Supplementary Note: Sequential side-chain swaps in a nanobody against a mannose-6-phosphate isomerase type II C-terminal domain-containing protein

The surface that the binder covers is built from loops of the target, a mannose-6-phosphate isomerase type II C-terminal domain-containing protein from Pseudomonadota. One loop offers arginine, proline and tryptophan, a second offers glycine, alanine and lysine, and the chain's end adds a mixed patch of acidic and basic residues. The binder is a nanobody. No measured affinities support what follows: the structures and the binding outcomes are all computed predictions.

Target sequence: MKHDTTIRQNDAGMLRPNDVFLRDTRPWGHFDSLALGSRFQVKSIVVNPGAKLSLQSHVHRAEHWIVVEGTATVTIDQTETLVAENQWVYIPLGAKHRLANDGKVPLQLIEVQTGAYLGEDDIQRYEDIYDRA
Starting nanobody sequence: QVQLAESGGGLVQPGGSLRLSCSASGGSFRLNYMGWYRQAPGKQRELVASISLGDNGYTNYADSVKGRFTISRDNVEKRVYLEMNNLKPEDTAVYYCNAESDSNEYWGQGTQVTVSS

Modelled complex:
């Protein structure tokens, strides 16, 4: 049964428990929206072994990633780092970034988005020139 | 640019099976994934199944089709297949072949699948 997307938004940024999951399934895995407020959104993101997201940036939001399972390969601008279980990384507004799972187990992280505009259309995608340089 | 051609849709009774096929041609850049999305009238387009075109061939499925649908690939022919078994009326939709590179998404024209008693 598909969860109904009637997400209640308020200034306190809280969803009622029965309204909390919007699952979006993607080729690399999926994410669930856990909470949405006027200036933040919380997602659970699962990336399948060997999968990666596009290289992207956002002009209205920053992102905070906390790894809860697996190890993330994180690209921010020209730097690639490993972010292990229980570690975190901050993605500044405007930074080019990519999340990848080079491991053999699922990667799960919690993402907190903060900013004045959190629409799904705030995304610019790029060819991954850092892997080809 | 990359062009996607899908085939295999049609009308089938509940419990029946169909096989979708999609081929990619053109373009000189690498594709990371191929697969299918579907869209029923009045609904948002949703992922049905995808497969990695890299070495690992990793697959992903919507929960609603797990155990019934199987995606596979033929990297030599640049083609993917979706075997749809035990079809249900709620599987009725236009199915679009999709491919992704690092920077772009590509879409086929769509093929209608209708599951009706």
């Amino acid at each position: 049964m598909k969860h109904d997307t009637t997400i209640r938004q308020n200034d306190a940024g809280m969803l009622r428990p029965n309204d909390v999951f919007l699952r979006d399934t993607r080729p690399w895995g999926h994410f669930d929206s856990l909470a949405l407020g006027s200036r933040f959104q919380v997602k659970s993101i699962v990336v399948n072994p060997g999968a990666k997201l596009s290289l992207q940036s956002h002009v209205h939001r920053a992102e905070h990633w906390i790894v809860v399972e697996g190890t993330a390969t994180v690209t921010i601008d020209q730097t690639e780092t490993l972010v292990a279980e229980n570690q975190w990384v901050y993605i500044p507004l405007g930074a080019k970034h990519r999340l990848a799972n080079d491991g053999k187990v699922p990667l799960q992280l919690i993402e907190v988005q903060t900013g004045a505009y959190l629409g799904e259309d705030d995304i610019q995608r790029y060819e991954d020139i850092y892997d080809r340089a | 640019q990359v062009q996607l051609a899908e085939s295999g849709g049609g009308l089938v009774q509940p419990g029946g099976s169909l096989r979708l096929s999609c081929s990619a041609s053109g373009g000189s850049f690498r594709l990371n994934y191929m697969g299918w999305y579907r869209q029923a009238p009045g609904k948002q387009r949703e992922l049905v199944a995808s497969i990695s075109l890299g070495d690992n061939g990793y697959t992903n499925y919507a929960d609603s089709v797990k155990g019934r649908f199987t995606i596979s690939r033929d990297n030599v022919e640049k083609r993917v297949y979706l075997e749809m078994n035990n079809l249900k009326p709620e599987d009725t939709a236009v199915y679009y072949c999709n491919a992704e590179s690092d920077s772009n998404e590509y879409w086929g024209q769509g093929t209608q699948v209708t599951v009706s008693s």

Numbering runs sequentially along each chain, so nanobody positions do not follow a standard antibody scheme. In the starting model, binder Tyr33 (CDR1) lies on target Pro27 and Trp28 and hydrogen-bonds to the backbone of target Lys52. Binder Ser50 and Tyr58 (CDR2) touch target Pro27 and target Asn48 and Pro49, respectively. In CDR3, binder Asp102 forms a salt bridge with target Lys52 but sits near the like-charged target Glu127 and Asp128, while binder Ser103 meets target Tyr126 and Glu127. Framework residues Leu47 and Asn60 complete the contact. Each round below is compared with the best design so far.

Round 1. Should the binder carry Tyr33→Met + Tyr58→Val, its affinity for the target is predicted to fall far. Tyr33 starts against target Pro27 and Trp28, and Tyr58 against target Asn48 and Pro49; the model finds no reliable placement for either replacement. Both swaps remove an aromatic ring, a plausible loss on this surface, but the pair cannot show which one matters. The starting design is kept.

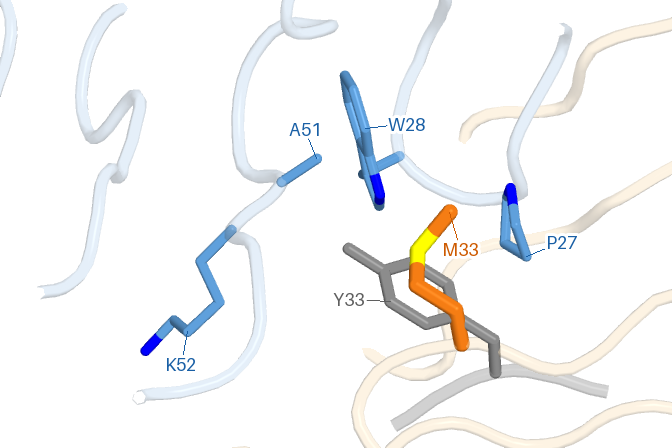
Close-up of Tyr33→Met, with the old side chain in gray, the new one in orange and target residues Pro27, Trp28, Ala51 and Lys52 in blue. The close-ups each come from a single predicted structure, whose polar contacts are dashed; the discussion ignores those that don't recur across predictions.

Round 2. Tyr33→Asp is worth a look on its own, because it is predicted to impair binding severely. Tyr33 rests on target Pro27 and Trp28 and hydrogen-bonds to the backbone of target Lys52, whereas Asp33 has no dependable modelled position. A likely reason is that a small, charged side chain is a poor match for the largely nonpolar proline and tryptophan. Tyr33 stays.

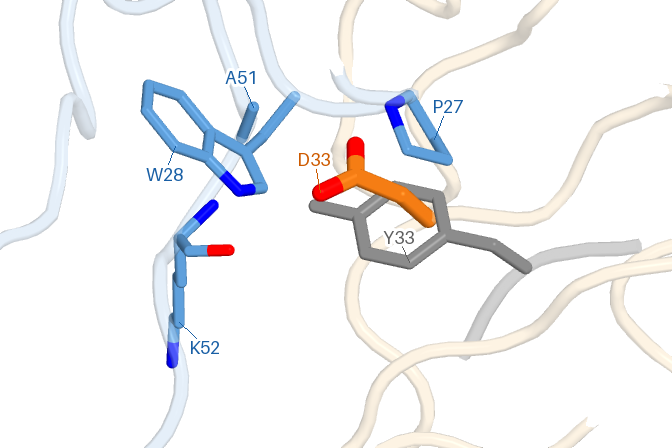
Close-up of Tyr33→Asp beside target residues Pro27, Trp28, Ala51 and Lys52.

Round 3. With Tyr58→His + Ser103→Pro installed, the binder is expected to prove far inferior. Tyr58 covers target Asn48 and Pro49, and Ser103 touches target Tyr126 and Glu127 with a hydrogen bond to Glu127. Neither new residue can be placed with confidence. Proline's rigidity may disturb the CDR3 loop, though histidine arrives with it and could share the blame. Neither swap is carried forward.

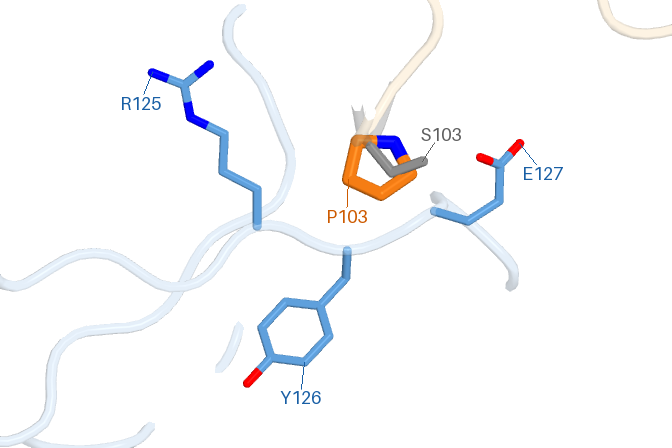
Close-up of Ser103→Pro, laid onto the earlier design's pose, near target residues Arg125, Tyr126 and Glu127.

Round 4. What happens to predicted binding with Asn32→Leu + Asn56→Phe is that it goes down, by a large margin. Both asparagines have only marginal contacts, Asn32 with target Lys52 and Asn56 with target Gly50, and the model cannot settle the variant on the target. So little contact at the outset does not explain so large a drop. The starting design remains the reference.

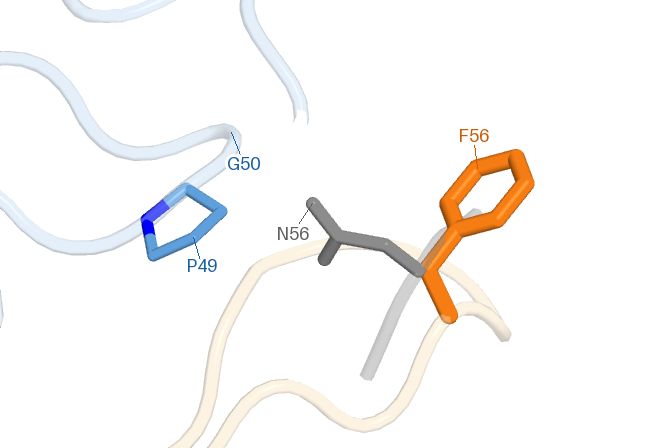
Close-up of Asn56→Phe, laid onto the earlier design's pose, near target residues Pro49 and Gly50.

Round 5. The binder with Glu100→Tyr + Asp102→Gln is predicted to underperform the best design so far by a wide margin. Glu100 only grazes target Pro27. Asp102 does more, pairing with target Lys52 while lying close to target Glu127 and Asp128. Glutamine is neutral, so it gives up both the attraction and the repulsion, and without a trustworthy pose the contacts do not say which swap does the harm. Both are dropped.

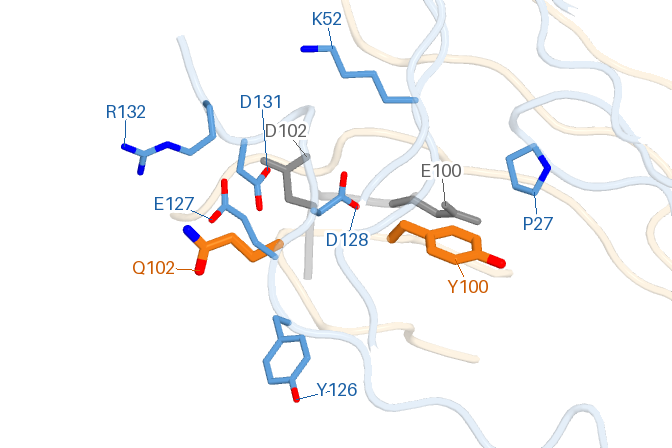
Close-up of Glu100→Tyr and Asp102→Gln, with target residues Pro27, Lys52, Tyr126, Glu127, Asp128, Asp131 and Arg132.

Round 6. Should the binder carry Ser50→Ala, its affinity for the target is predicted to rise. Ser50 lies against target Pro27, and Ala50 keeps that same contact. The probable gain is in polarity: a methyl group suits the nonpolar proline better than a hydroxyl that has no recorded hydrogen-bonding partner on the target. Ala50 is carried forward in the new best design.

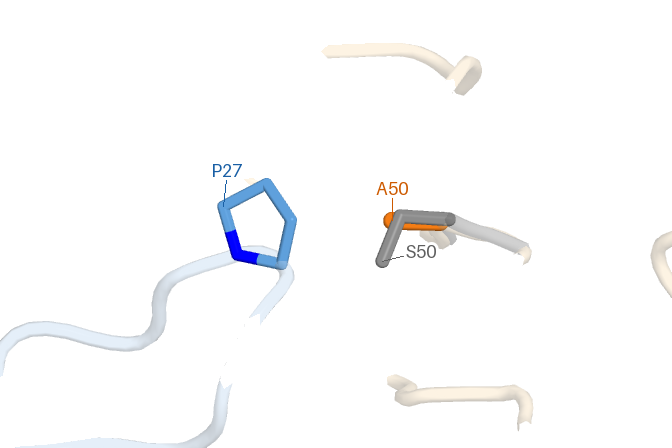
Close-up of Ser50→Ala against target residue Pro27.

Round 7. Asn56→Lys + Tyr58→Ala is worth a look, because it is predicted to impair binding. In the current model Asn56 and Tyr58 make only slight contact, with target Gly50 and Pro49. After the swaps the pose shifts, Ala58 has no lasting contact, and Lys56 comes near target Lys104. Repulsion between the two positive charges is a plausible cost, but the loss of the ring at 58 cannot be separated from it. The design with Ala50 stands.

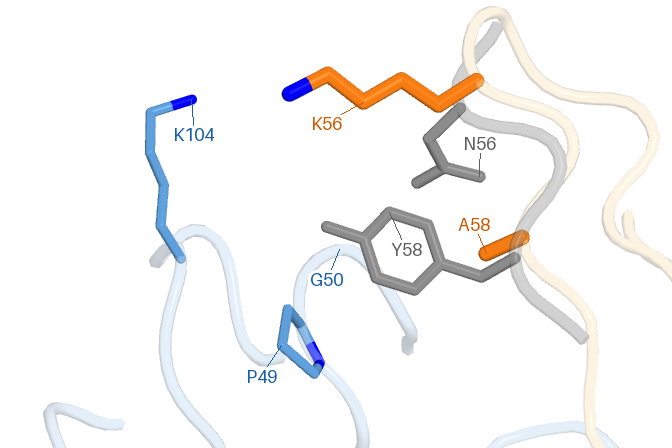
Close-up of Asn56→Lys and Tyr58→Ala, with target residues Pro49, Gly50 and Lys104.

Round 8. With Tyr33→Gln + Glu105→Ser installed, the binder is expected to prove far inferior. Tyr33 again supplies the contact with target Pro27 and Trp28 and the hydrogen bond to the backbone of target Lys52; Glu105 merely brushes target Arg125. The variant has no well-defined pose. Glutamine lacks the aromatic ring, which may count against it, but the serine at 105 was not tested apart. Neither swap is kept.

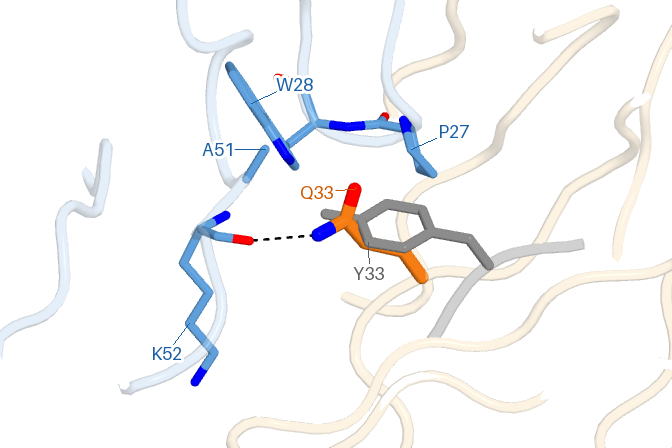
Close-up of Tyr33→Gln beside target residues Pro27, Trp28, Ala51 and Lys52.

Round 9. What happens to predicted binding with Arg30→Thr + Ser101→Gly is that it stays about where it was. Arg30 has only a faint contact with target Asp131, which Thr30 loses, and position 101 has no lasting contact before or after. Binder Asp102 gains a hydrogen bond to the backbone of target Asp128. With so little at stake at either position, a near-neutral result is unsurprising. The best design so far is unchanged.

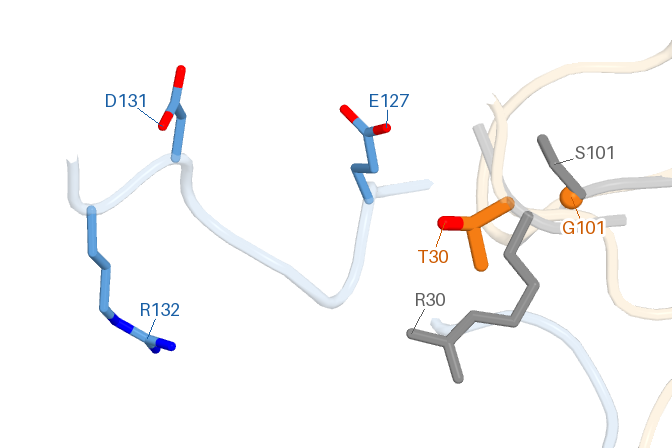
Close-up of Arg30→Thr and Ser101→Gly, with target residues Glu127, Asp131 and Arg132.

Round 10. The binder with Tyr33→Trp + Asp102→Ser is predicted to underperform the best design so far by a wide margin. Tyr33 holds its usual place by target Pro27, Trp28 and Lys52, and Asp102 its salt bridge with target Lys52 near acidic Glu127 and Asp128. Neither replacement is confidently placed. Tryptophan keeps an aromatic ring but is larger, so fit may be the difficulty; the pairing leaves serine's part open. Both swaps are set aside.

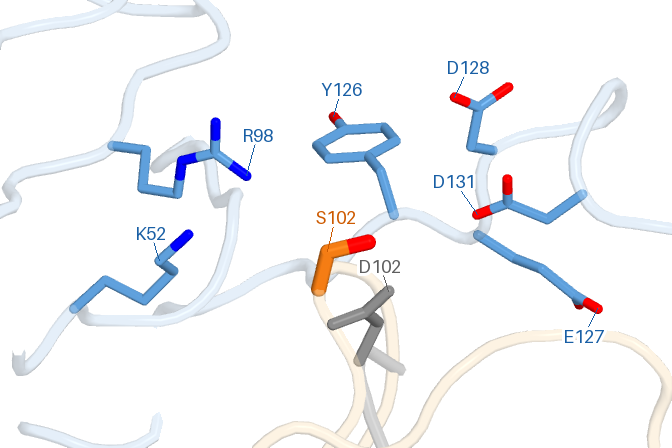
Close-up of Asp102→Ser, with target residues Lys52, Arg98, Tyr126, Glu127, Asp128 and Asp131.

Round 11. Should the binder carry Tyr33→Asp, now alongside Ala50, its affinity for the target is again predicted to fall far. The tyrosine's contacts with target Pro27 and Trp28 and its hydrogen bond to the backbone of target Lys52 are replaced by a residue the model cannot place reliably. The inference from the earlier background still fits: a negative charge is poorly suited to this nonpolar spot. Tyr33 is retained.

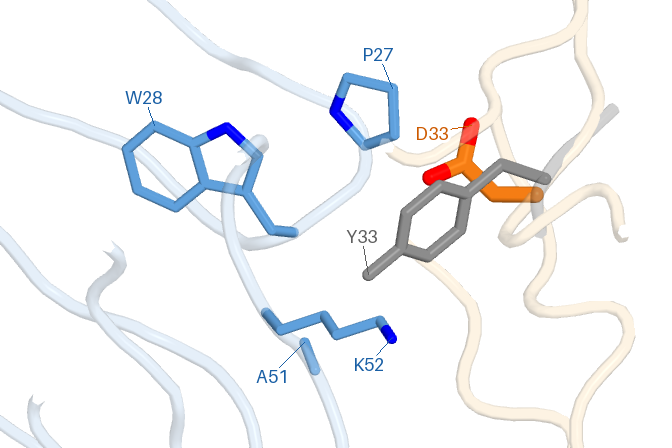
Close-up of Tyr33→Asp, in the design carrying Ala50, beside target residues Pro27, Trp28, Ala51 and Lys52.

Round 12. Asn32→Leu + Glu100→Ser is worth a look, because it is predicted to impair binding severely. Asn32 has a marginal contact with target Lys52, and Glu100 one with target Pro27. The variant's pose is too uncertain to read, and the small contacts lost do not account for the size of the drop. The best design so far keeps both original residues.

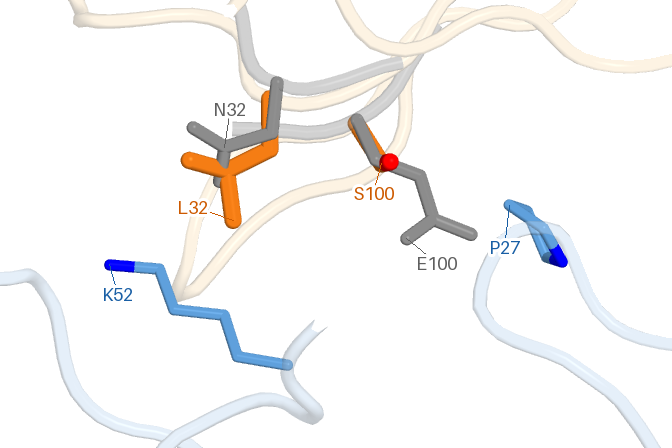
Close-up of Asn32→Leu and Glu100→Ser, with target residues Pro27 and Lys52.

Round 13. With Ser28→Trp + Asn56→Glu installed, the binder is expected to prove roughly equivalent. Trp28 finds no lasting contact, as Ser28 had none, and Glu56 gives up the faint touch on target Gly50. The pose shifts, bringing binder Arg30 near the like-charged target Arg132 and binder Tyr58 onto target Gly50. The new contact at 58 may offset the unfavorable charge pairing. Neither swap is adopted.

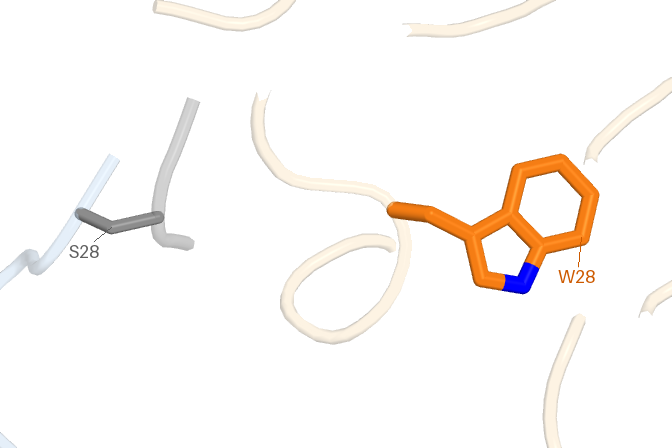
Close-up of Ser28→Trp, with the old binder laid onto the new pose and no target residue close enough to be drawn.

Round 14. What happens to predicted binding with Phe29→Trp + Tyr33→Thr is that it barely moves. Position 29 has no lasting contact in either form. Thr33 keeps target Pro27 but loses target Trp28 and the hydrogen bond to the backbone of target Lys52. Binder Tyr58 meanwhile settles on target Gly50, which may compensate. Threonine is therefore tolerated at 33 in this pairing, but the best design so far retains Tyr33 and Phe29.

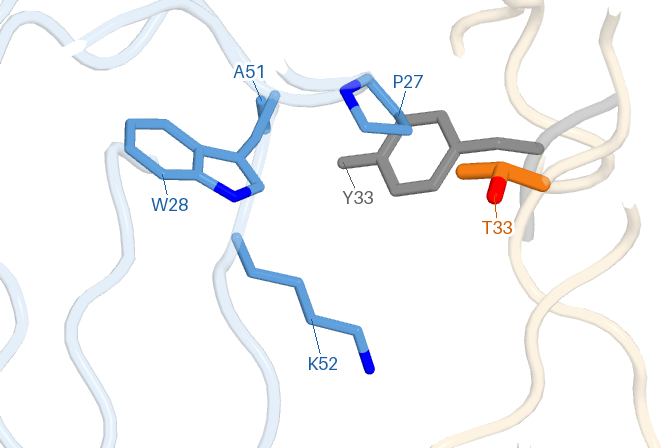
Close-up of Tyr33→Thr beside target residues Pro27, Trp28, Ala51 and Lys52.

Round 15. The binder with Tyr58→Phe + Ser103→Ala is predicted to outbind the best design so far. Tyr58 had only a slight contact with target Pro49; Phe58 lies on target Gly50 and Ala51. Ala103 keeps target Tyr126 and Glu127, adds target Arg125, and makes a hydrogen bond to Glu127 through its own backbone. Asp102 also gains a hydrogen bond to the backbone of target Asp128. Phenylalanine's less polar ring plausibly suits the glycine and alanine, though the pair shares the credit. Both swaps are carried forward.

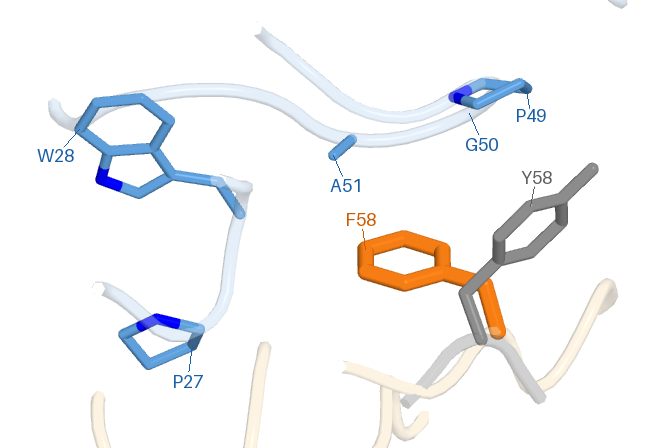
Close-up of Tyr58→Phe, with target residues Pro27, Trp28, Pro49, Gly50 and Ala51.

Round 16. Should the binder carry Asp102→Ser + Glu105→Ser, its affinity for the target is predicted to rise. Asp102 gives up its salt bridge with target Lys52 and its hydrogen bond to the backbone of target Asp128, but also its closeness to acidic Glu127 and Asp128. Ser102 keeps a backbone hydrogen bond to target Glu127; position 105 has no lasting contact either way. Elsewhere, Ser28 and Arg30 form backbone-to-backbone hydrogen bonds with target Ala133 and Asp131, and Phe29 reaches target Arg132. Relief of charge repulsion is a reasonable inference, but the two swaps are not separated. Both are carried forward.

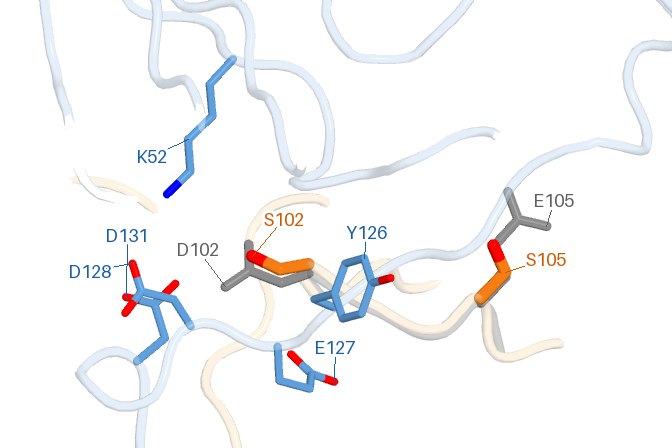
Close-up of Asp102→Ser and Glu105→Ser, with target residues Lys52, Tyr126, Glu127, Asp128 and Asp131.

The overall best design is the one from this last round, carrying Ser50→Ala, Tyr58→Phe, Ser103→Ala, Asp102→Ser and Glu105→Ser. Its predicted binding is far better than that of the starting design, and its modelled interface is moderately confident.

Final nanobody sequence: QVQLAESGGGLVQPGGSLRLSCSASGGSFRLNYMGWYRQAPGKQRELVAAISLGDNGFTNYADSVKGRFTISRDNVEKRVYLEMNNLKPEDTAVYYCNAESSANSYWGQGTQVTVSS

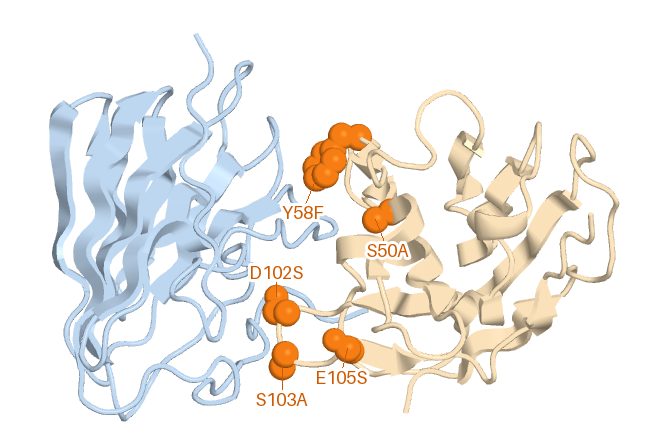
The whole final complex, with the target in pale blue, the binder in pale orange and the side chains that differ from the start as orange spheres.

What this target wants from a binder, as far as the predictions go, is a largely nonpolar center with neutral, compact residues facing its acidic end. At position 33, they favor tyrosine against target Pro27 and Trp28. Aspartate fails there alone, in two backgrounds; methionine, glutamine and tryptophan fail only in pairs, and threonine holds level in one. At position 50, small, nonpolar alanine suits target Pro27, the clearest lesson because that swap was made alone. At position 58, phenylalanine over target Gly50 and Ala51 is favored, while valine, histidine and alanine all appear in losing pairs.

In CDR3, the predictions favor serine at 102 and alanine at 103 near target Glu127, though each arrived with a partner, and serine at 102 also appears in a losing pair with Trp33. Binder Ser101 and Asn104 add hydrogen bonds to Glu127 in the final model. CDR1 residues 28 to 30 help by reaching the target's end, partly through their backbone. Framework Leu47, on target Thr25 and Arg26, and Asn60, hydrogen-bonded to the backbone of target Arg26 and Gly29, were never varied, so their importance is untested.

The predictions advise against a negative charge at 33. With less certainty, because other swaps came along, they also caution against proline at 103, lysine at 56 near target Lys104, and leucine at 32.